A surface where oily side chains sit among charged groups and glycine-rich loops poses a chemical problem: a binder must cover the hydrocarbon without stranding polar atoms away from water. The target here, UPF0102 protein HY58_16290 from Flavihumibacter, presented such a surface.

Target sequence: MRIHLDTGRSGEKLAAEWLSQRGYTILACNWKYGRKEIDIIASLDNILHFIEVKTRRGHGFGMPEEQVTRKKLKNIKTAAEAYLETFPQWRRVQFDIVSIIYAPGGHNIQLLEDIS

Starting binder: GVEQALADLEALMRRVQVDLDAQLNALFAAYRRDKAEIEKNAPPEEVKKRIAQLERDTTAKVEVPANGYEAFAARYLKKKRFLKRLLRRLRAQ

Computed backbone of the complex, before any changes:
Amino acid sequence: MRIHLDTGRSGEKLAAEWLSQRGYTILACNWKYGRKEIDIIASLDNILHFIEVKTRRGHGFGMPEEQVTRKKLKNIKTAAEAYLETFPQWRRVQFDIVSIIYAPGGHNIQLLEDIS
Amino acid sequence: GVEQALADLEALMRRVQVDLDAQLNALFAAYRRDKAEIEKNAPPEEVKKRIAQLERDTTAKVEVPANGYEAFAARYLKKKRFLKRLLRRLRAQ
């Protein structure tokens, strides 16, 4: 029996666990506001991080700005505003990308901080 | 000026990114070639073990261009933010 790998869903799980191992507190995964979504919301050192998870298989890195489109970033920011209305204690926020490179025998995970 | 410095920074990061992409692509191409060779020519009882080792070796080699990209991208993003703030201040006088 072969196990289907869902790289999108499994990538978000990997990212959340990787962040947790580095001291992040995972507050939400796949947080939705209407049709908009934030892959991971996490905190570290009193900073709230809104995190987009990006996966790739051997087709290159591209420029850092190409990891998230302007439209996607705008949608993430709109959803983040809604989150902050519900949890107004947060004063310092950051928008990051966790990038996962799938290799044949494992993966490499990177954090691109403060991309906005 | 600041506009030229920003253009130069973007060009430098593009050259670094292209080189690192080429390194990554070459590693995956070598993996595909070596896997095919093992499947075709290795003793049947060794195929699974040799492919597993190749997978581990390839994954370890990917870390070099991946870590390089992360380091250069972090410095690039910091410098880009600084130059954009400076440009905005100069235009706001």

This 93-residue minibinder met the target with two helices. All structures were computed, and every effect on binding was a prediction model's judgment of the interface, not a measurement. Each variant was compared with the baseline, the best design up to that point.

## Variant 1

According to the prediction, Leu77 to Val made the binder far worse at holding the target. On helix 2, leucine had rested against the target's Pro64, whereas the shorter valine only grazed the target's Leu112 and Glu113 in a shifted pose. Valine may have lacked the necessary reach.

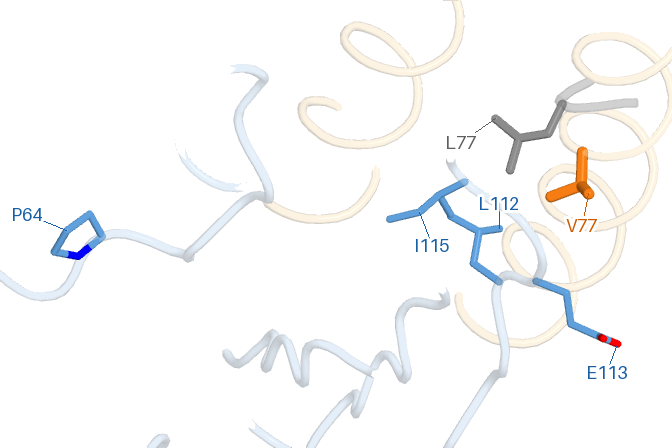
Leu77 to Val, with the old side chain gray, the new one orange, and target residues Pro64, Leu112, Glu113 and Ile115 blue. Throughout, dashed lines are the polar contacts of just the one model drawn; only those that persist from model to model count as bonds in the text.

## Variant 2

With Glu10 to Trp, predicted affinity sank below the baseline. This helix 1 mutation removed a like-charge pairing with the target's Glu65 and reached its Thr69. However, the binder moved, and its Met13 and Arg14 left the target's Met63, which may have outweighed the relief.

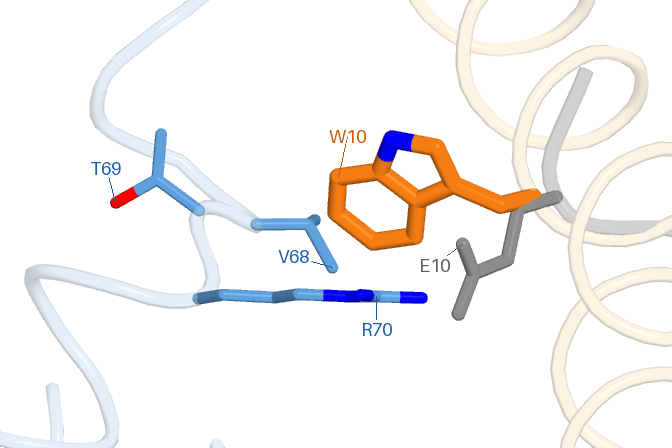
Glu10 to Trp near target Val68, Thr69 and Arg70, with the old binder laid onto the new pose.

## Variant 3

Modelling Tyr31 to Trp suggested poorer binding. Either ring on helix 1 lay against the target's Pro104, so the extra bulk found no new partner, while the binder's Tyr69 lost the target's Pro64.

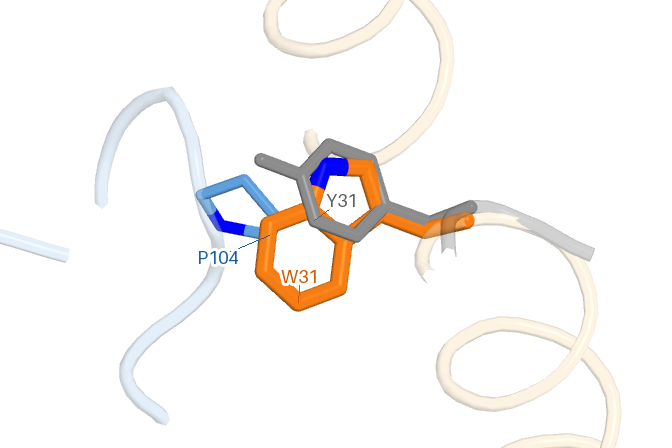
Tyr31 to Trp beside target Pro104.

## Variant 4

Following Arg14 to Leu and Leu77 to Tyr, predicted binding was enhanced, and this became the baseline. Position 14 traded the target's Met63 and a salt bridge with its Glu66 for contact with its Gln67. Tyr77 left the target's Pro64 for its Leu112 and Ile115, oily partners suited to a long aromatic side chain, though neither mutation was tested alone.

The pose shifted, bringing the binder's Leu20, Asp21 and Leu24 onto the target's Arg56. Similar contacts had appeared in variants 1 and 2, so they alone could not explain the gain.

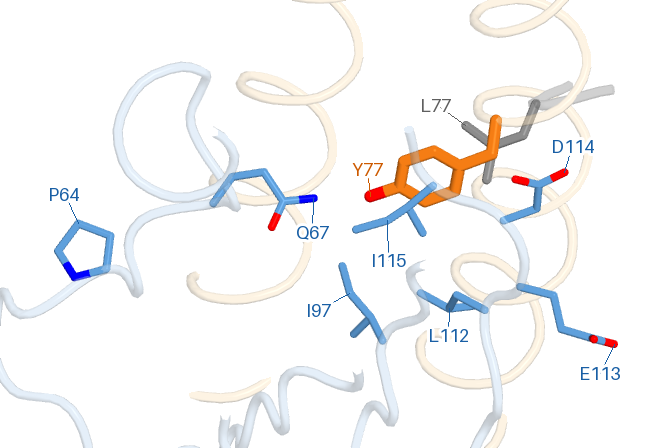
Leu77 to Tyr among target Pro64, Leu112 and Ile115.

## Variant 5

Under Glu70 to His, computed binding was better, and the mutation joined the baseline. Glutamate on helix 2 had touched only the target's Gln110. Histidine hydrogen-bonded to the target's Ser99 and Asn108 and also lay against its Ile101, Ile109 and Gln110. A flat ring with polar nitrogens plausibly suited these strands, where oily and polar groups sit together.

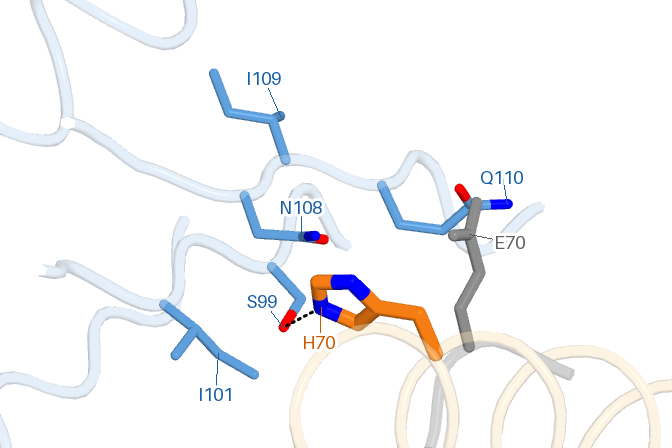
Glu70 to His against target Ser99, Ile101, Asn108, Ile109 and Gln110.

## Variant 6

Ala22 to Phe with His70 to Ser was predicted to loosen the binder's hold. Position 22 had no stable target contact either way. Serine hydrogen-bonded to the target's Gln110 but gave up histidine's other partners, the likelier cause of the decline.

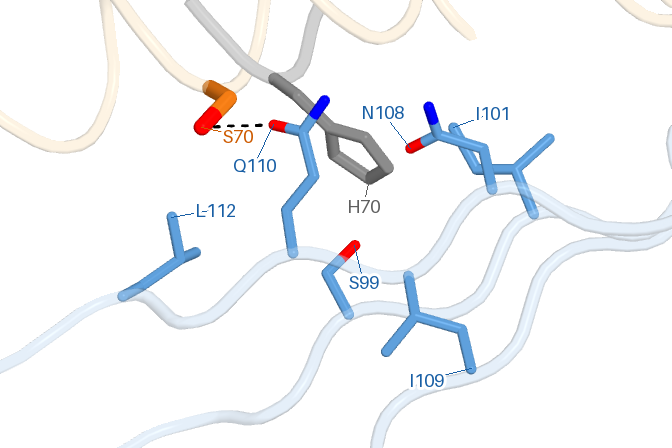
His70 to Ser near target Ser99, Ile101, Asn108 and Gln110.

## Variant 7

The expected affinity of the Ala66 to Val variant fell below the baseline. Both residues touched the target's Ile101 and Asn108 from helix 2, but with valine the binder's Leu20, Tyr69 and His70 each lost a contact. The branched side chain may have propped the helix away.

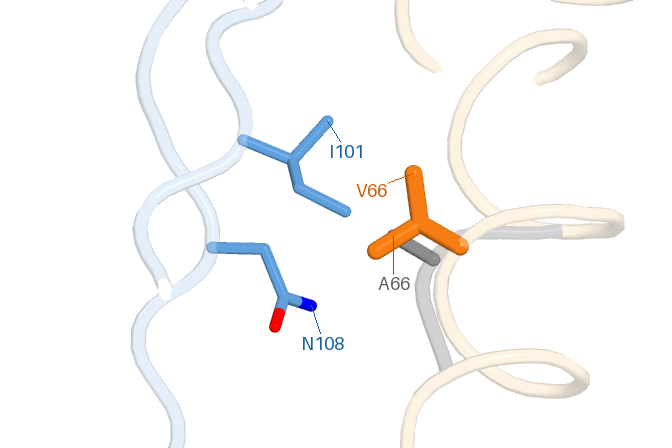
Ala66 to Val facing target Ile101 and Asn108.

## Variant 8

Modelling Asp21 to Ser with Phe28 to Met suggested essentially unchanged binding, so the baseline stood. Serine dropped the salt bridge to the target's Arg56. Phenylalanine had covered the target's Arg57, Gly58, Tyr102, Ala103 and Pro104, of which methionine kept Gly58 and Pro104. New contacts may have compensated, including a hydrogen bond from the binder's Tyr69 to the target's Arg56.

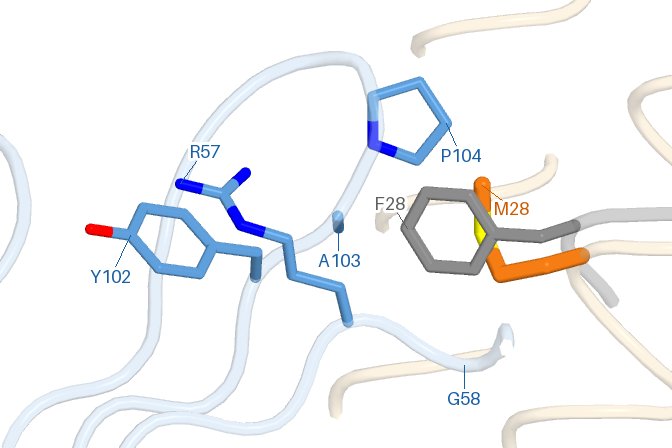
Phe28 to Met beside target Arg57, Gly58, Tyr102, Ala103 and Pro104.

## Variant 9

Following Glu10 to Pro and Tyr69 to Phe, predicted binding was about the same, and neither was kept. Glu10 had only brushed the target's Arg70, while proline touched its Glu66. Phenylalanine leaned on the target's Arg56 as tyrosine had, suggesting that the hydroxyl was dispensable.

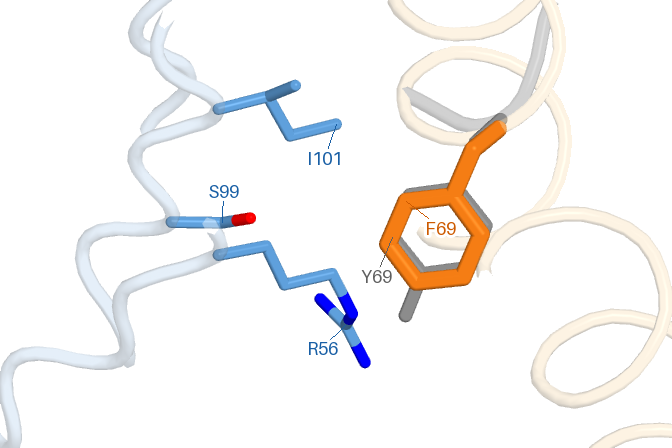
Tyr69 to Phe near target Arg56, Ser99 and Ile101.

## Variant 10

Under Leu14 to His and Asn67 to Glu, computed binding was largely unaffected, leaving the baseline in place. Position 14 by now lacked a lasting target contact with either residue. Glutamate lost asparagine's hydrogen bond to the target's Asn108, apparently at little cost.

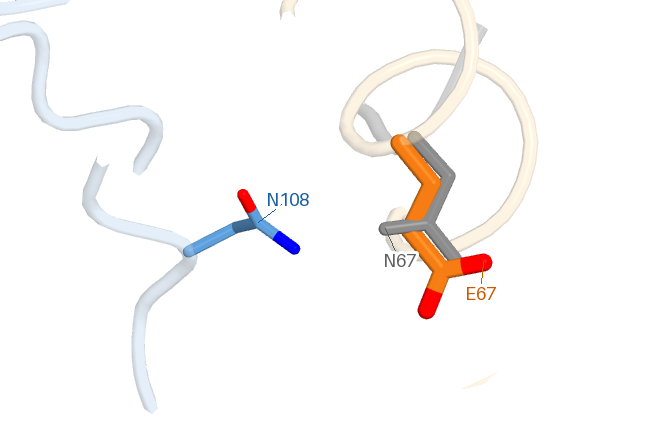
Asn67 to Glu beside target Asn108.

## Variant 11

According to the prediction, Leu20 to Met with Lys35 to His weakened the binder's hold severely. Leucine on helix 1 had nestled against the target's Arg56 and Ile101, but the more flexible methionine only skimmed its Ile101 and Asn108 as the pose moved. Position 35 made no consistent target contact, making Leu20 the likelier, though unproven, source of the loss.

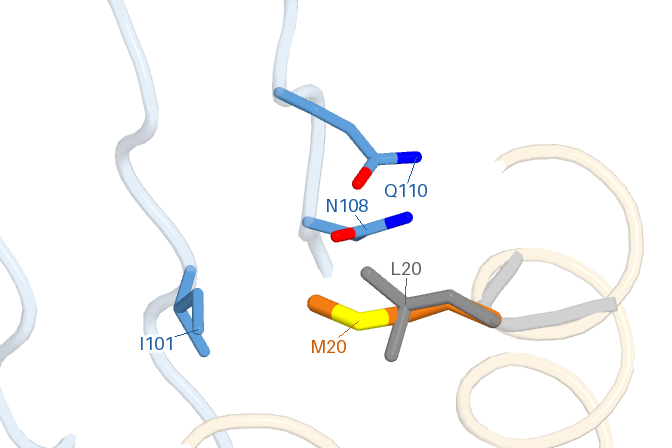
Leu20 to Met near target Ile101, Asn108 and Gln110, with the old binder laid onto the new pose.

## Variant 12

With Tyr69 to Ala, expected affinity dropped below the baseline. Alanine could not reach the target's Arg56, and the binder's Leu20 lost the target's Ile101. Taken with the tolerated phenylalanine, this suggested that the ring mattered, since arginine offers an aromatic face both hydrocarbon and a flat charged group.

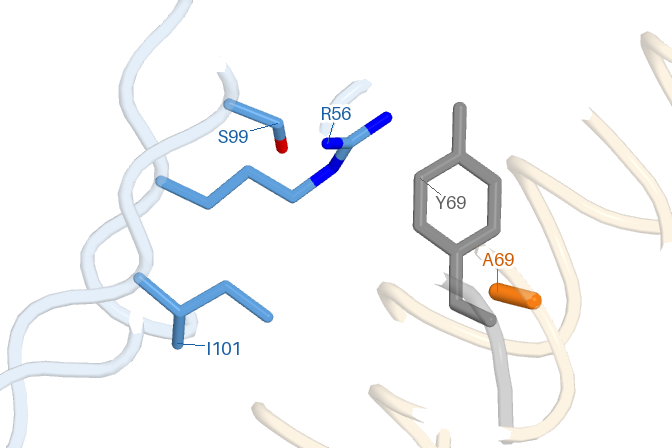
Tyr69 to Ala near target Arg56, Ser99 and Ile101.

## Variant 13

Modelling Val18 to Thr suggested much poorer binding. Neither residue steadily touched the target, yet the pose changed and the binder's Leu20 and Leu24 left the target's Arg56. Contacts did not explain why this small helix 1 change had such an effect.

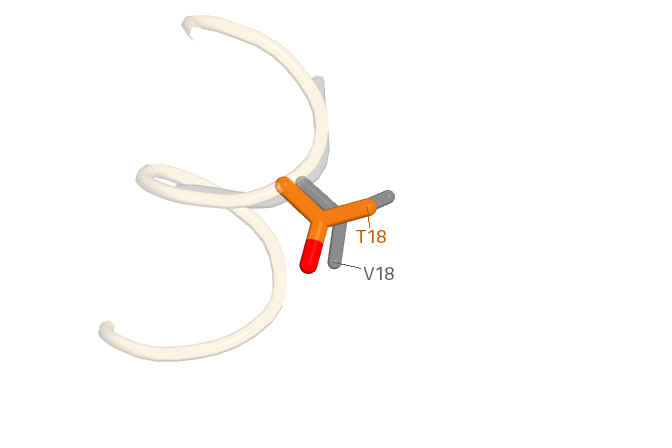
Val18 to Thr, with the old binder laid onto the new pose and no target residue close enough to draw.

## Variant 14

Following Arg32 to Gln, predicted binding was essentially unaltered, and the baseline remained. Arginine on helix 1 had no regular target partner and glutamine only brushed the target's Phe61, so the charge seemed to matter little.

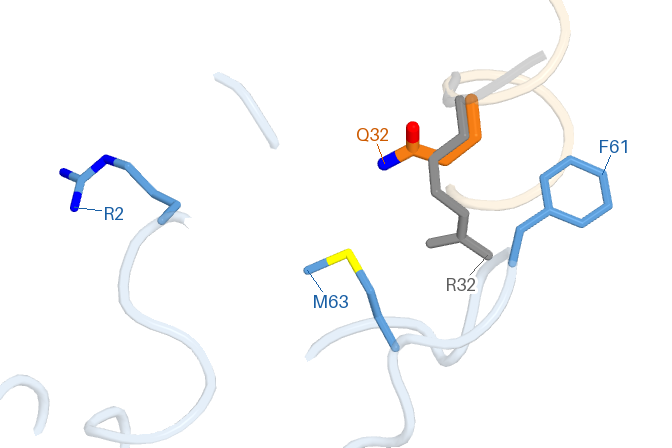
Arg32 to Gln near target Arg2, Phe61 and Met63.

## Variant 15

Under His70 to Val and Arg81 to Asn, computed binding was worse. In a shifted pose, valine touched the target's Gln110 and Leu112 but could not replace histidine's hydrogen bonds. Asparagine kept a hydrogen bond to the backbone of the target's Asp114 and met its Ser116, but lost the Asp114 salt bridge and a bond to its Glu113 backbone. Either mutation could have been responsible.

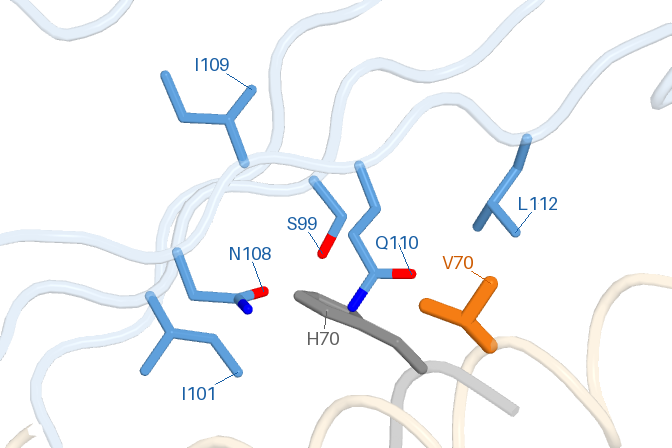
His70 to Val near target Ser99, Asn108, Gln110 and Leu112.

## Variant 16

Ala66 to Gln was predicted to make the binder far worse at holding the target. Glutamine kept alanine's partners, reached the target's Gln110 and hydrogen-bonded to its Asn108. Yet the binder's Leu20, Phe28 and Val62 each lost a contact. As with valine, extra bulk seemed to cost the surrounding fit.

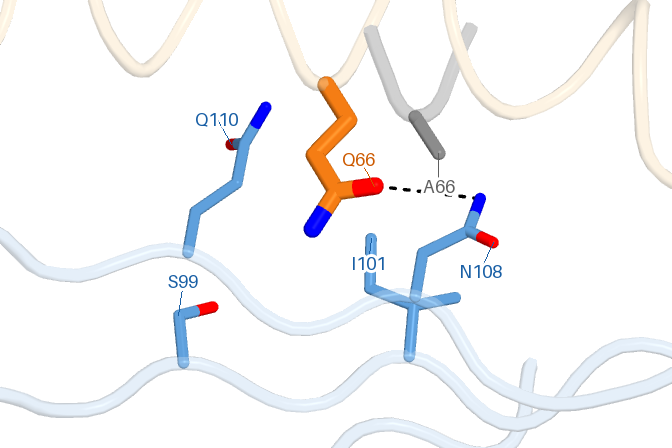
Ala66 to Gln among target Ser99, Ile101, Asn108 and Gln110.

## Variant 17

With Phe28 to Val and Ala66 to Tyr, predicted affinity fell far below the baseline. No reliable pose emerged, so new contacts could not be read. Shrinking the ring over the target's Gly58 and Pro104 and crowding its Ile101 were both plausible causes.

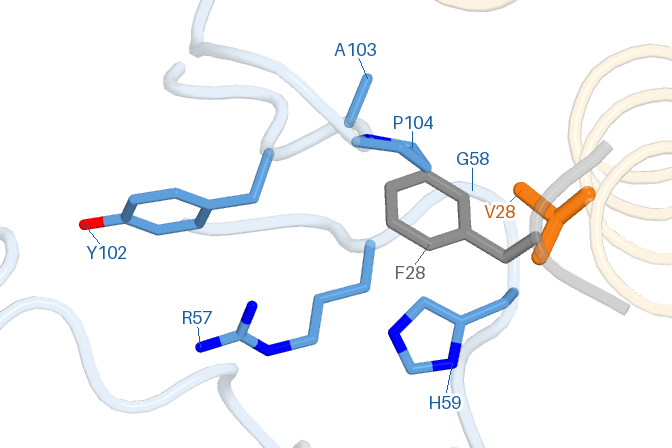
Phe28 to Val near target Arg57, Gly58, Tyr102, Ala103 and Pro104.

## Variant 18

Modelling Ala66 to Glu with Tyr69 to Thr suggested much poorer binding, again without a trustworthy pose. The pair put a larger, charged group where alanine had met the target's Ile101 and removed the ring from its Arg56. Their separate effects remained unknown.

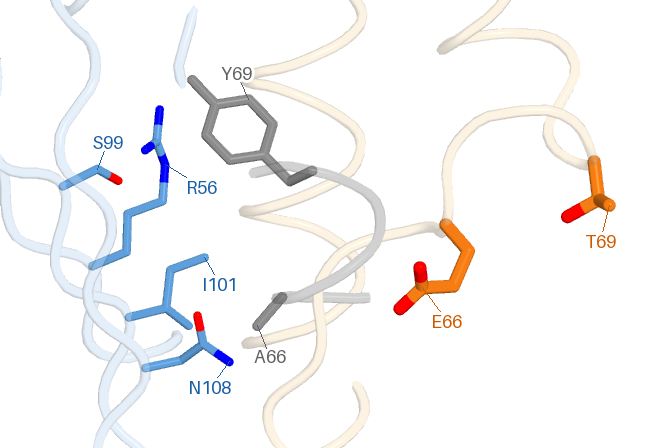
Ala66 to Glu and Tyr69 to Thr near target Arg56, Ser99, Ile101 and Asn108, with the variant laid onto the earlier pose.

## What the predictions favored

The best design was variant 5, carrying Arg14 to Leu, Glu70 to His and Leu77 to Tyr. Its interface was confidently modelled, and its predicted binding was far better than the starting binder's.

Final binder: GVEQALADLEALMLRVQVDLDAQLNALFAAYRRDKAEIEKNAPPEEVKKRIAQLERDTTAKVEVPANGYHAFAARYYKKKRFLKRLLRRLRAQ

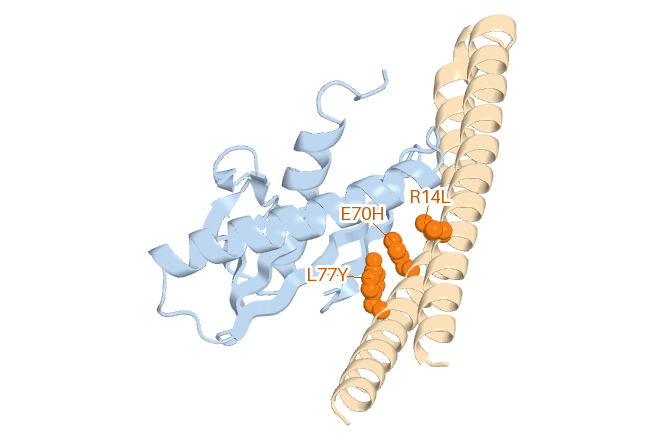
The final complex, with the target pale blue, the binder pale orange, and side chains differing from the start as orange spheres.

On helix 2, the predictions favored histidine at 70, pairing a ring with hydrogen bonds to the target's Ser99 and Asn108, and alanine at 66, close against the target's Ile101. They favored an aromatic at 69 beside the target's Arg56 and, less certainly, tyrosine at 77 over its Leu112 and Ile115 and arginine at 81 by its Asp114.

On helix 1, the favored design set Leu20 and Leu24 against the target's Arg56 and Ile101, with Phe28 and Tyr31 at its Pro104. Methionine at 28 was tolerated in one pairing, and binder positions 14, 21, 32 and 67 appeared forgiving.

The predictions argued against enlarging the binder's Ala66, placing small residues at 69, 70 or 77, putting tryptophan at 10 or 31, or disturbing Val18 and probably Leu20. Overall, they favored a close fit along the target's strands, with new hydrogen bonds welcome where the neighboring packing survived.